Researcher: The target is a LexA DNA-binding domain protein from Paenibacillus.

Target sequence: MDNKTLTRRQYEVLEFIKAFISKYGYSPTVREISEHMGYSSASTAFSIVEALVKKGCVRKNRGPRTIHVV

Starting nanobody: QVQLVESGGGLVQTGGSLRLSCAASGRTSSINAMGWFRQAPGKEREFVSSIDFRFDVTFYANSVKGRFTISRDNAKNTVYLQMNSLKAEDTAVYYCAAKVRRSGFNRYEDDYDYWGQGTQVTVSS

Here is the predicted structure of the unmutated complex.
């Protein structure tokens, strides 16, 4: 994983995903990410998670709570 | 609208422990996160730790992970920073900060709206 390629938003979302999994033992939903970041809709959070998948920082499947840190 | 008062700083030997407290007063129901920053002489203020009040998740600077623990007392609007295994490089003025904005991050100075006056922590060998 190359941290040099993460935008500020991508870095912060990744750190939230890590902290959430550390606390609860399961991944946050896209809506929970959106709420933490203060986005008005889940679509912005979804786009950032997809960018993290493309960059190899996380993996995810369909459905809620399927995000894994690589 | 929010006032923050830090306490618990002092002089401690390397390897020792201190517990910092930050009591929030005023419009505390509007607080979304609280955190700790520190500033050593001649250096810029740096992030230490924070806690998000919505999800109760915690964040740490890499330099303090495993040694420092942030926690919160909901009933008192107080956050704590338990500092263990203290090192000389932990010597700094420690500042408490509170974020009332709903958006943004919680690892940067400009994410926070209110600041305490700071408490000195000195770690001697």

Modeller: All structures and effects on binding here are computed predictions, not laboratory measurements.

Researcher: Numbering each chain sequentially, the first round makes R54I in the binder's CDR2 and Y108W in its CDR3. Arg54 grazes the target's Glu35, and Tyr108 rests on its Arg8. Does predicted binding go down?

Modeller: No, it goes up, making this the current lead. Ile54 packs on Glu35, while Trp108 keeps Arg8, reaches Tyr11 and hydrogen-bonds to Glu12. The larger ring may help, though the mutations aren't separated. The binder's Arg107 loses its salt bridge to Glu15.

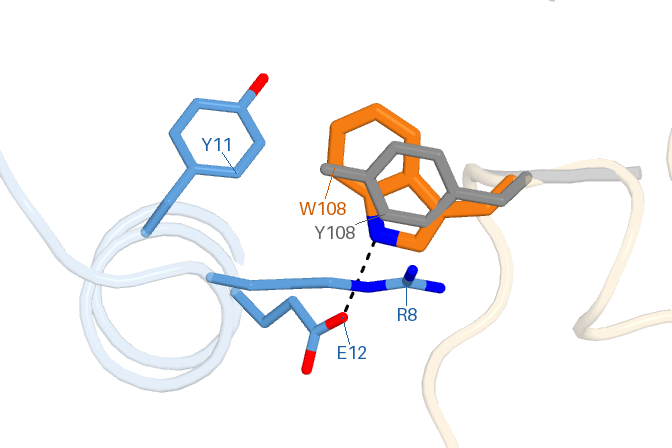
Y108W beside target Arg8, Tyr11 and Glu12, with the old side chain gray, the new one orange and target residues blue. Only one of the repeated predictions is pictured each time, with dashes for its possible hydrogen bonds; the description keeps to bonds found in a majority of the models.

Researcher: Next come F105G and R107I in CDR3. Phe105 contacts the target's Glu12, Glu15, His36 and Met37; Arg107 packs and hydrogen-bonds with its Tyr11. Do they affect binding at all?

Modeller: Yes, they strengthen predicted binding, and both carry forward. Gly105 only brushes Glu12 and Met37, while Ile107 lies against Tyr11, Glu12 and Glu15. Removing the ring may let the loop settle, as Trp108 now also packs on Glu12.

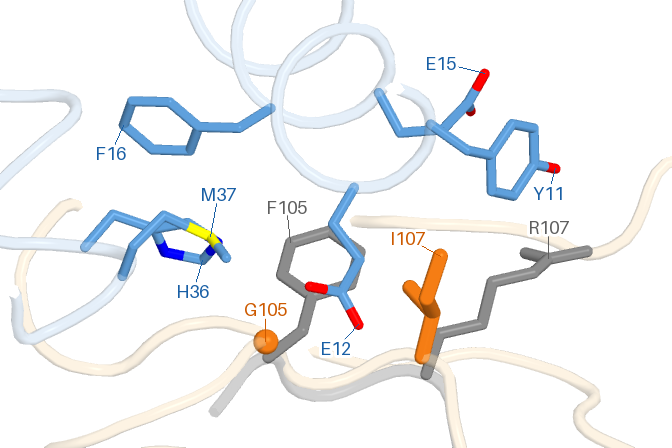
F105G and R107I near target Tyr11, Glu12, Glu15, Phe16, His36 and Met37.

Researcher: Is binding lower or higher after F55Y and D110N? In CDR2, Phe55 packs on the target's Phe16, Phe20, Glu32, Glu35 and His36, its backbone bonding to Tyr24. In CDR3, Asp110 salt-bridges to target Arg8.

Modeller: Lower, by prediction. Tyr55 hydrogen-bonds to Glu35 but stops packing on it and His36. Neutral Asn110 keeps only a hydrogen bond to Arg8. Lost packing or lost charge pairing could be responsible.

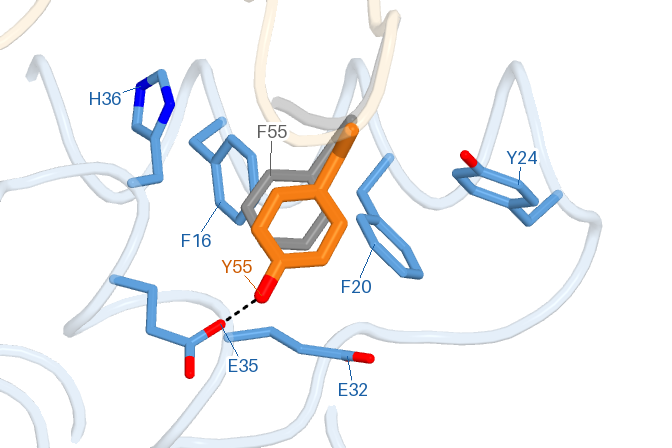
F55Y among target Phe16, Phe20, Tyr24, Glu32, Glu35 and His36.

Researcher: Take I54V, F55V and G105R. Phe55 fills that partly aromatic patch, Ile54 skims target Glu35, and Gly105 skims Glu12 and Met37. Does this bind more tightly or loosely than the current lead?

Modeller: Far more loosely, the prediction says. No reliable binding arrangement emerges, so contacts can't explain it. Shrinking 55 and crowding 105 are both plausible causes.

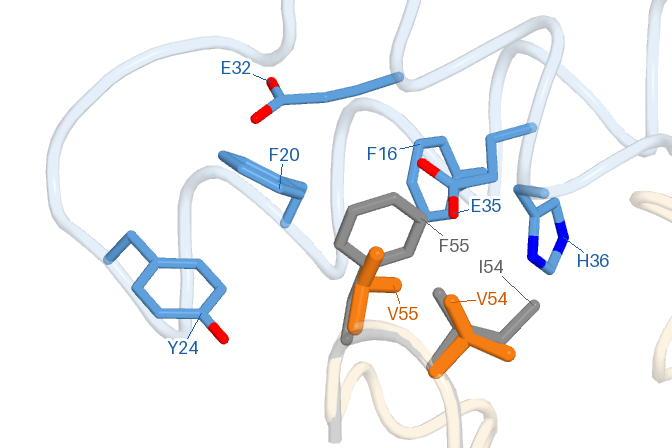
F55V and I54V, overlaid on the earlier pose, near target Phe16, Phe20, Tyr24, Glu32, Glu35 and His36.

Researcher: What about G105F with W108Y? Gly105 makes little contact, while Trp108 spans the target's Arg8, Tyr11 and Glu12. Tighter or looser?

Modeller: Much looser, as modelled. Tyr108 loses Tyr11 and the Glu12 hydrogen bond. Phe105 touches more target, but the backbone hydrogen bond between binder Gly104 and target Met37 disappears, suggesting that bulk here displaces the loop.

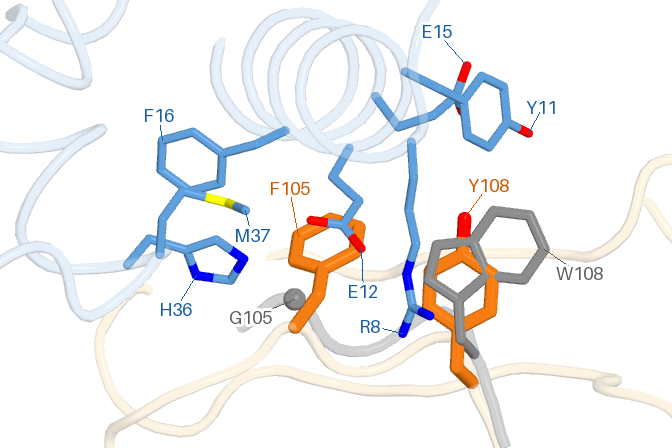
W108Y and G105F near target Arg8, Tyr11, Glu12, Glu15, Phe16, His36 and Met37.

Researcher: F55Q and W108Y replace the rings lying on the target's Phe16 and Tyr11, respectively. Does binding fall?

Modeller: Yes, predicted binding falls steeply, and the binder's placement becomes uncertain. Polar glutamine probably suits the aromatic patch poorly, though Tyr108 may share the blame.

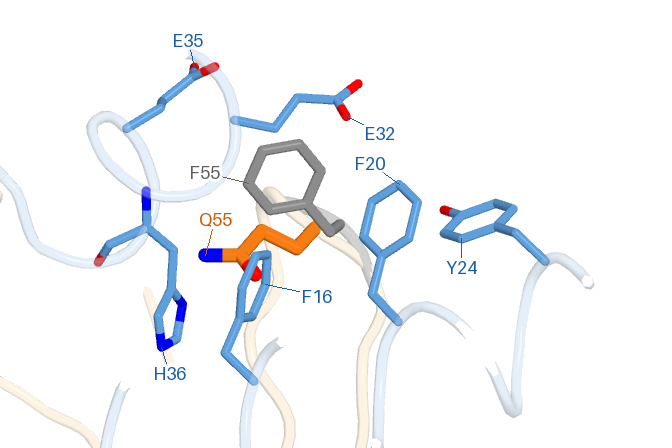
F55Q, overlaid on the earlier pose, among target Phe16, Phe20, Tyr24, Glu32, Glu35 and His36.

Researcher: Do R102P and W108S change anything? Arg102, in CDR3, brushes the target's His36, Met37 and Gly38; Trp108 covers Arg8, Tyr11 and Glu12.

Modeller: Yes, they greatly weaken computed binding. Pro102 makes no lasting contact, and Ser108 only hydrogen-bonds to Arg8. The binder shifts, and its Asp52 leaves target His36. Losing the broad ring, or stiffening the loop with proline, could explain that.

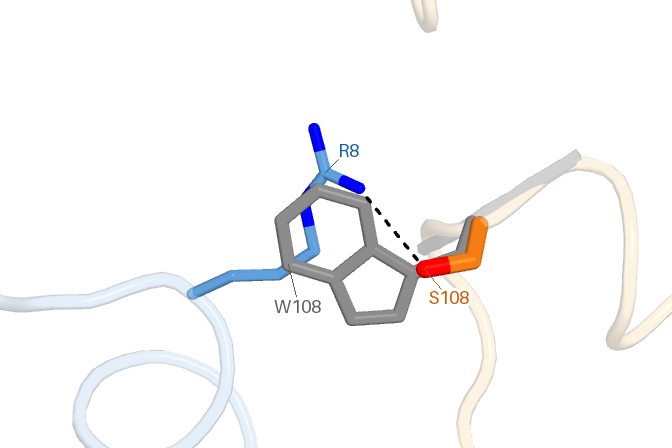
W108S beside target Arg8, with the old binder overlaid on the new pose.

Researcher: Now I54M and G105I, where Ile54 grazes target Glu35 and Gly105 grazes Glu12 and Met37. Lower or higher?

Modeller: Predicted binding is far lower. Met54 packs on Glu35, and Ile105 on Glu12, Phe16 and Met37. But the binder's Phe55 loses Glu35 and its Trp108 stops packing on Glu12, so the added bulk may unseat neighbours.

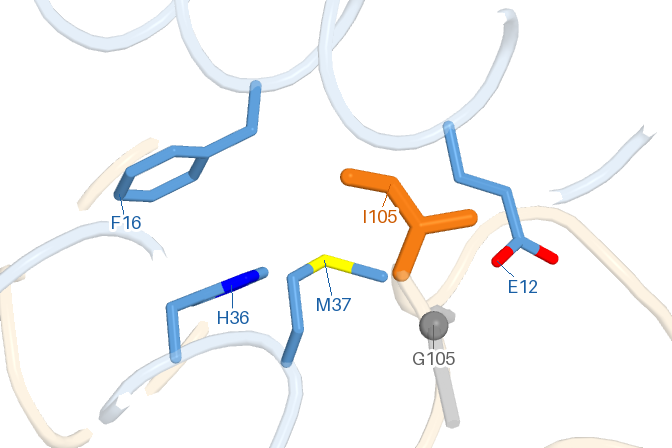
G105I near target Glu12, Phe16, His36 and Met37.

Researcher: Consider F59W, R102K and G105A. Phe59, in CDR2, sits on the target's Glu15, Phe16, Ala19 and His36; Arg102 and Gly105 both skim its Met37. Does this hold more tightly or loosely?

Modeller: Much more loosely, by prediction. Trp59 loses Glu15, Lys102 stays peripheral, and Ala105 packs on Glu12. The binder's Asp52–His36 and Gly104–Met37 hydrogen bonds to the target both break. Tryptophan may be too large here.

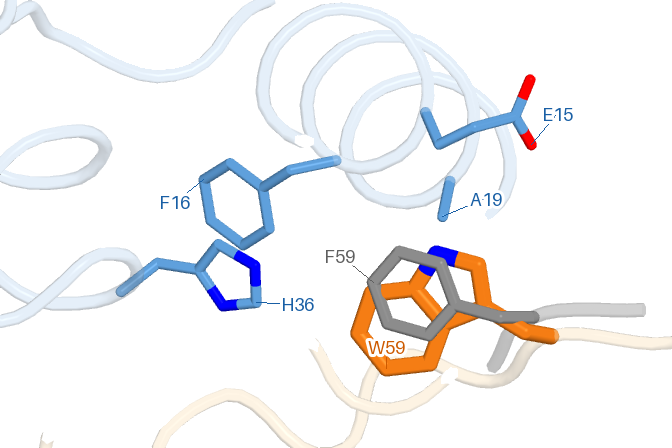
F59W against target Glu15, Phe16, Ala19 and His36.

Researcher: I54F, F55V and F59Y all lie in CDR2. Ile54 skirts target Glu35, while Phe55 and Phe59 share Phe16 and His36. Tighter or looser than the current lead?

Modeller: The expected binding is far looser. Val55 retains only the backbone bond to Tyr24. Phe54 merely brushes His36, and Tyr59 hydrogen-bonds to it instead of packing. Neither ring apparently replaces the one removed.

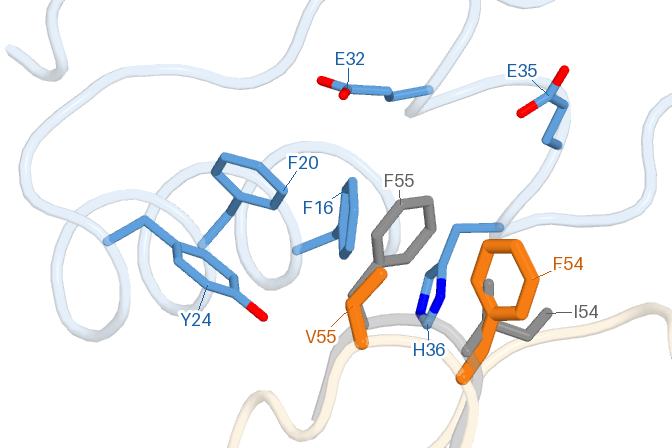
F55V and I54F near target Phe16, Phe20, Tyr24, Glu32, Glu35 and His36.

Researcher: In CDR3, take S103R, G105A and N106G. Ser103 lightly touches the target's Met37 and Gly38, Gly105 its Glu12 and Met37, and Asn106 its His36. Does binding drop?

Modeller: No, predicted binding rises, and this becomes the current lead. Arg103 packs on target Tyr39, despite nearing the likewise positive Arg9. Ala105 fits against Glu12 and Met37, and Gly106 has no stable contact. A methyl group may add packing without crowding, but Ala105 also appeared in a weaker variant, so credit is uncertain.

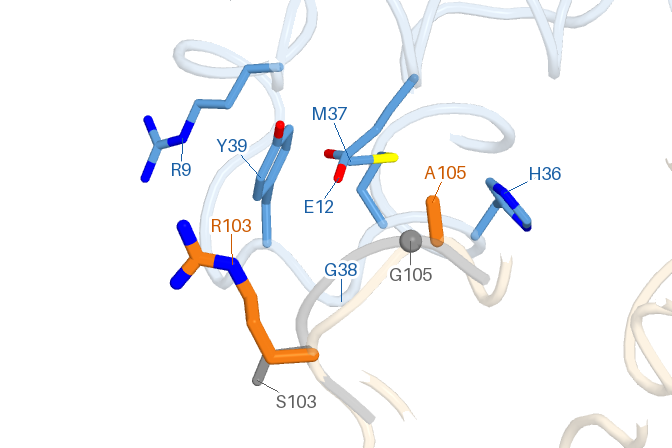
S103R and G105A near target Arg9, Glu12, His36, Met37, Gly38 and Tyr39.

Researcher: Do F59M and A105Y make a difference? Phe59 covers the target's Glu15, Phe16, Ala19 and His36, and Ala105 meets its Glu12 and Met37.

Modeller: Yes, modelled binding weakens sharply. Met59 keeps only Glu15. Tyr105 adds contacts, but binder Arg103 loses Tyr39 and Ile107 loses Glu12, again suggesting crowding.

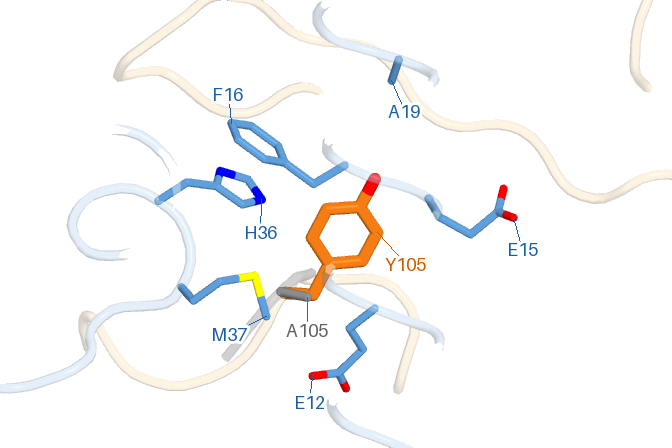
A105Y near target Glu12, Glu15, Phe16, Ala19, His36 and Met37.

Researcher: Next are G104Y, A105G and D110Y. Gly104 bonds to the target's Met37 backbone, Ala105 packs on Glu12 and Met37, and Asp110 pairs with Arg8. Is binding lower or higher?

Modeller: Far lower in the prediction, with no dependable structure to inspect. An earlier lead had Gly105, so I suspect the tyrosines: one could obstruct the backbone's approach, and the other removes a charge.

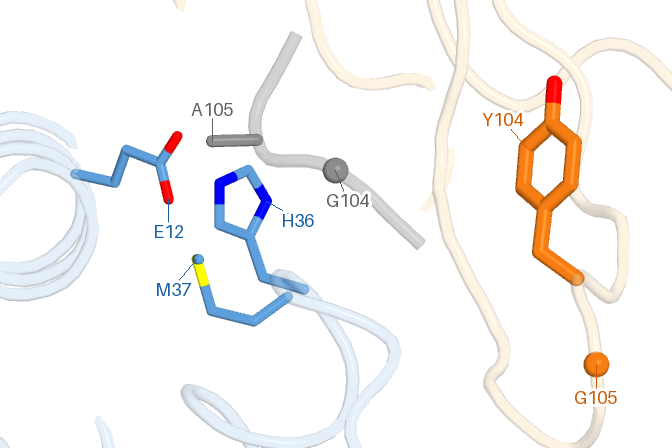
A105G and G104Y, overlaid on the earlier pose, near target Glu12, His36 and Met37.

Researcher: With D56T and R102L, is binding tighter or looser? Asp56, in CDR2, bonds through its backbone to target Lys23, and Arg102 skims Glu35 through Gly38.

Modeller: Neither; predicted binding is about the same, so the current lead stays. Thr56 just grazes Lys23, and Leu102 brushes His36 through Gly38. Both positions seem peripheral.

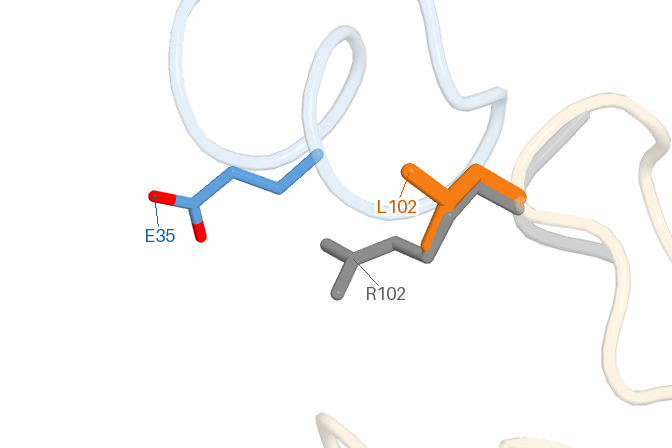
R102L near target Glu35.

Researcher: How do F59L and G104D compare with the current lead? Phe59 lies on the target's Glu15, Phe16, Ala19 and His36, and Gly104 bonds to its Met37.

Modeller: The variant is predicted to be much looser. Leu59 reaches only Glu15, and Asp104 makes a backbone bond to target Ser40 instead. Binder Val57 loses Lys23 and Arg103 loses Tyr39, so both loops may be less well seated.

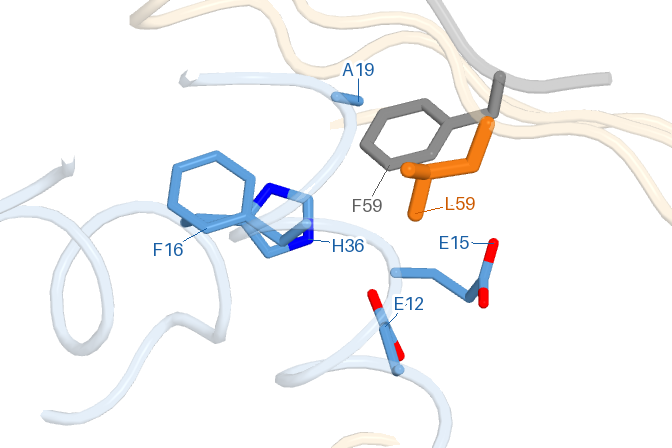
F59L near target Glu12, Glu15, Phe16, Ala19 and His36.

Researcher: F55V and F59M replace the two rings sharing the target's Phe16 and His36. Does binding go down?

Modeller: Yes, computed binding declines. Val55 keeps only its Tyr24 backbone bond, and Met59 only Glu15. Binder Asp56 gains a salt bridge to Lys23, which apparently cannot offset the lost aromatic packing.

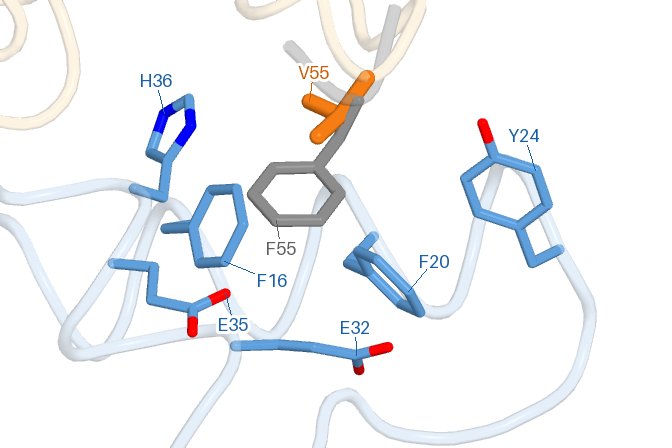
F55V among target Phe16, Phe20, Tyr24, Glu32, Glu35 and His36.

Researcher: Which design is best overall?

Modeller: The one carrying R54I, S103R, F105A, N106G, R107I and Y108W relative to the start. It is predicted to bind far better, with a confidently modelled interface.

Final sequence: QVQLVESGGGLVQTGGSLRLSCAASGRTSSINAMGWFRQAPGKEREFVSSIDFIFDVTFYANSVKGRFTISRDNAKNTVYLQMNSLKAEDTAVYYCAAKVRRRGAGIWEDDYDYWGQGTQVTVSS

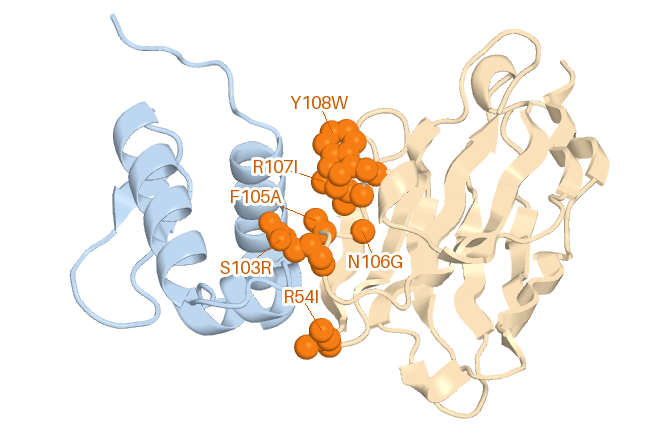
The final complex, with the target pale blue, the binder pale orange and side chains differing from the start as orange spheres.

Researcher: What does this target want from a binder?

Modeller: In CDR2, the predictions favor phenylalanine at 55 and 59 against the target's helical face around Phe16 and His36, supported by Val57 and by Asp52's hydrogen bond to His36. In CDR3, they favor Trp108 across the target's Arg8, Tyr11 and Glu12, hydrophobic Ile107 beside it, and acidic Asp110 and Asp111 paired with Arg8. They also favor glycine at 104 and alanine or glycine at 105, probably letting the backbone approach target Met37.

They disfavor bulk at 104 and 105, smaller residues at 108, replacing either phenylalanine, and removing the charge at 110. Positions 56 and 102 tolerate threonine and leucine. Because mutations always came in groups, each preference remains an inference.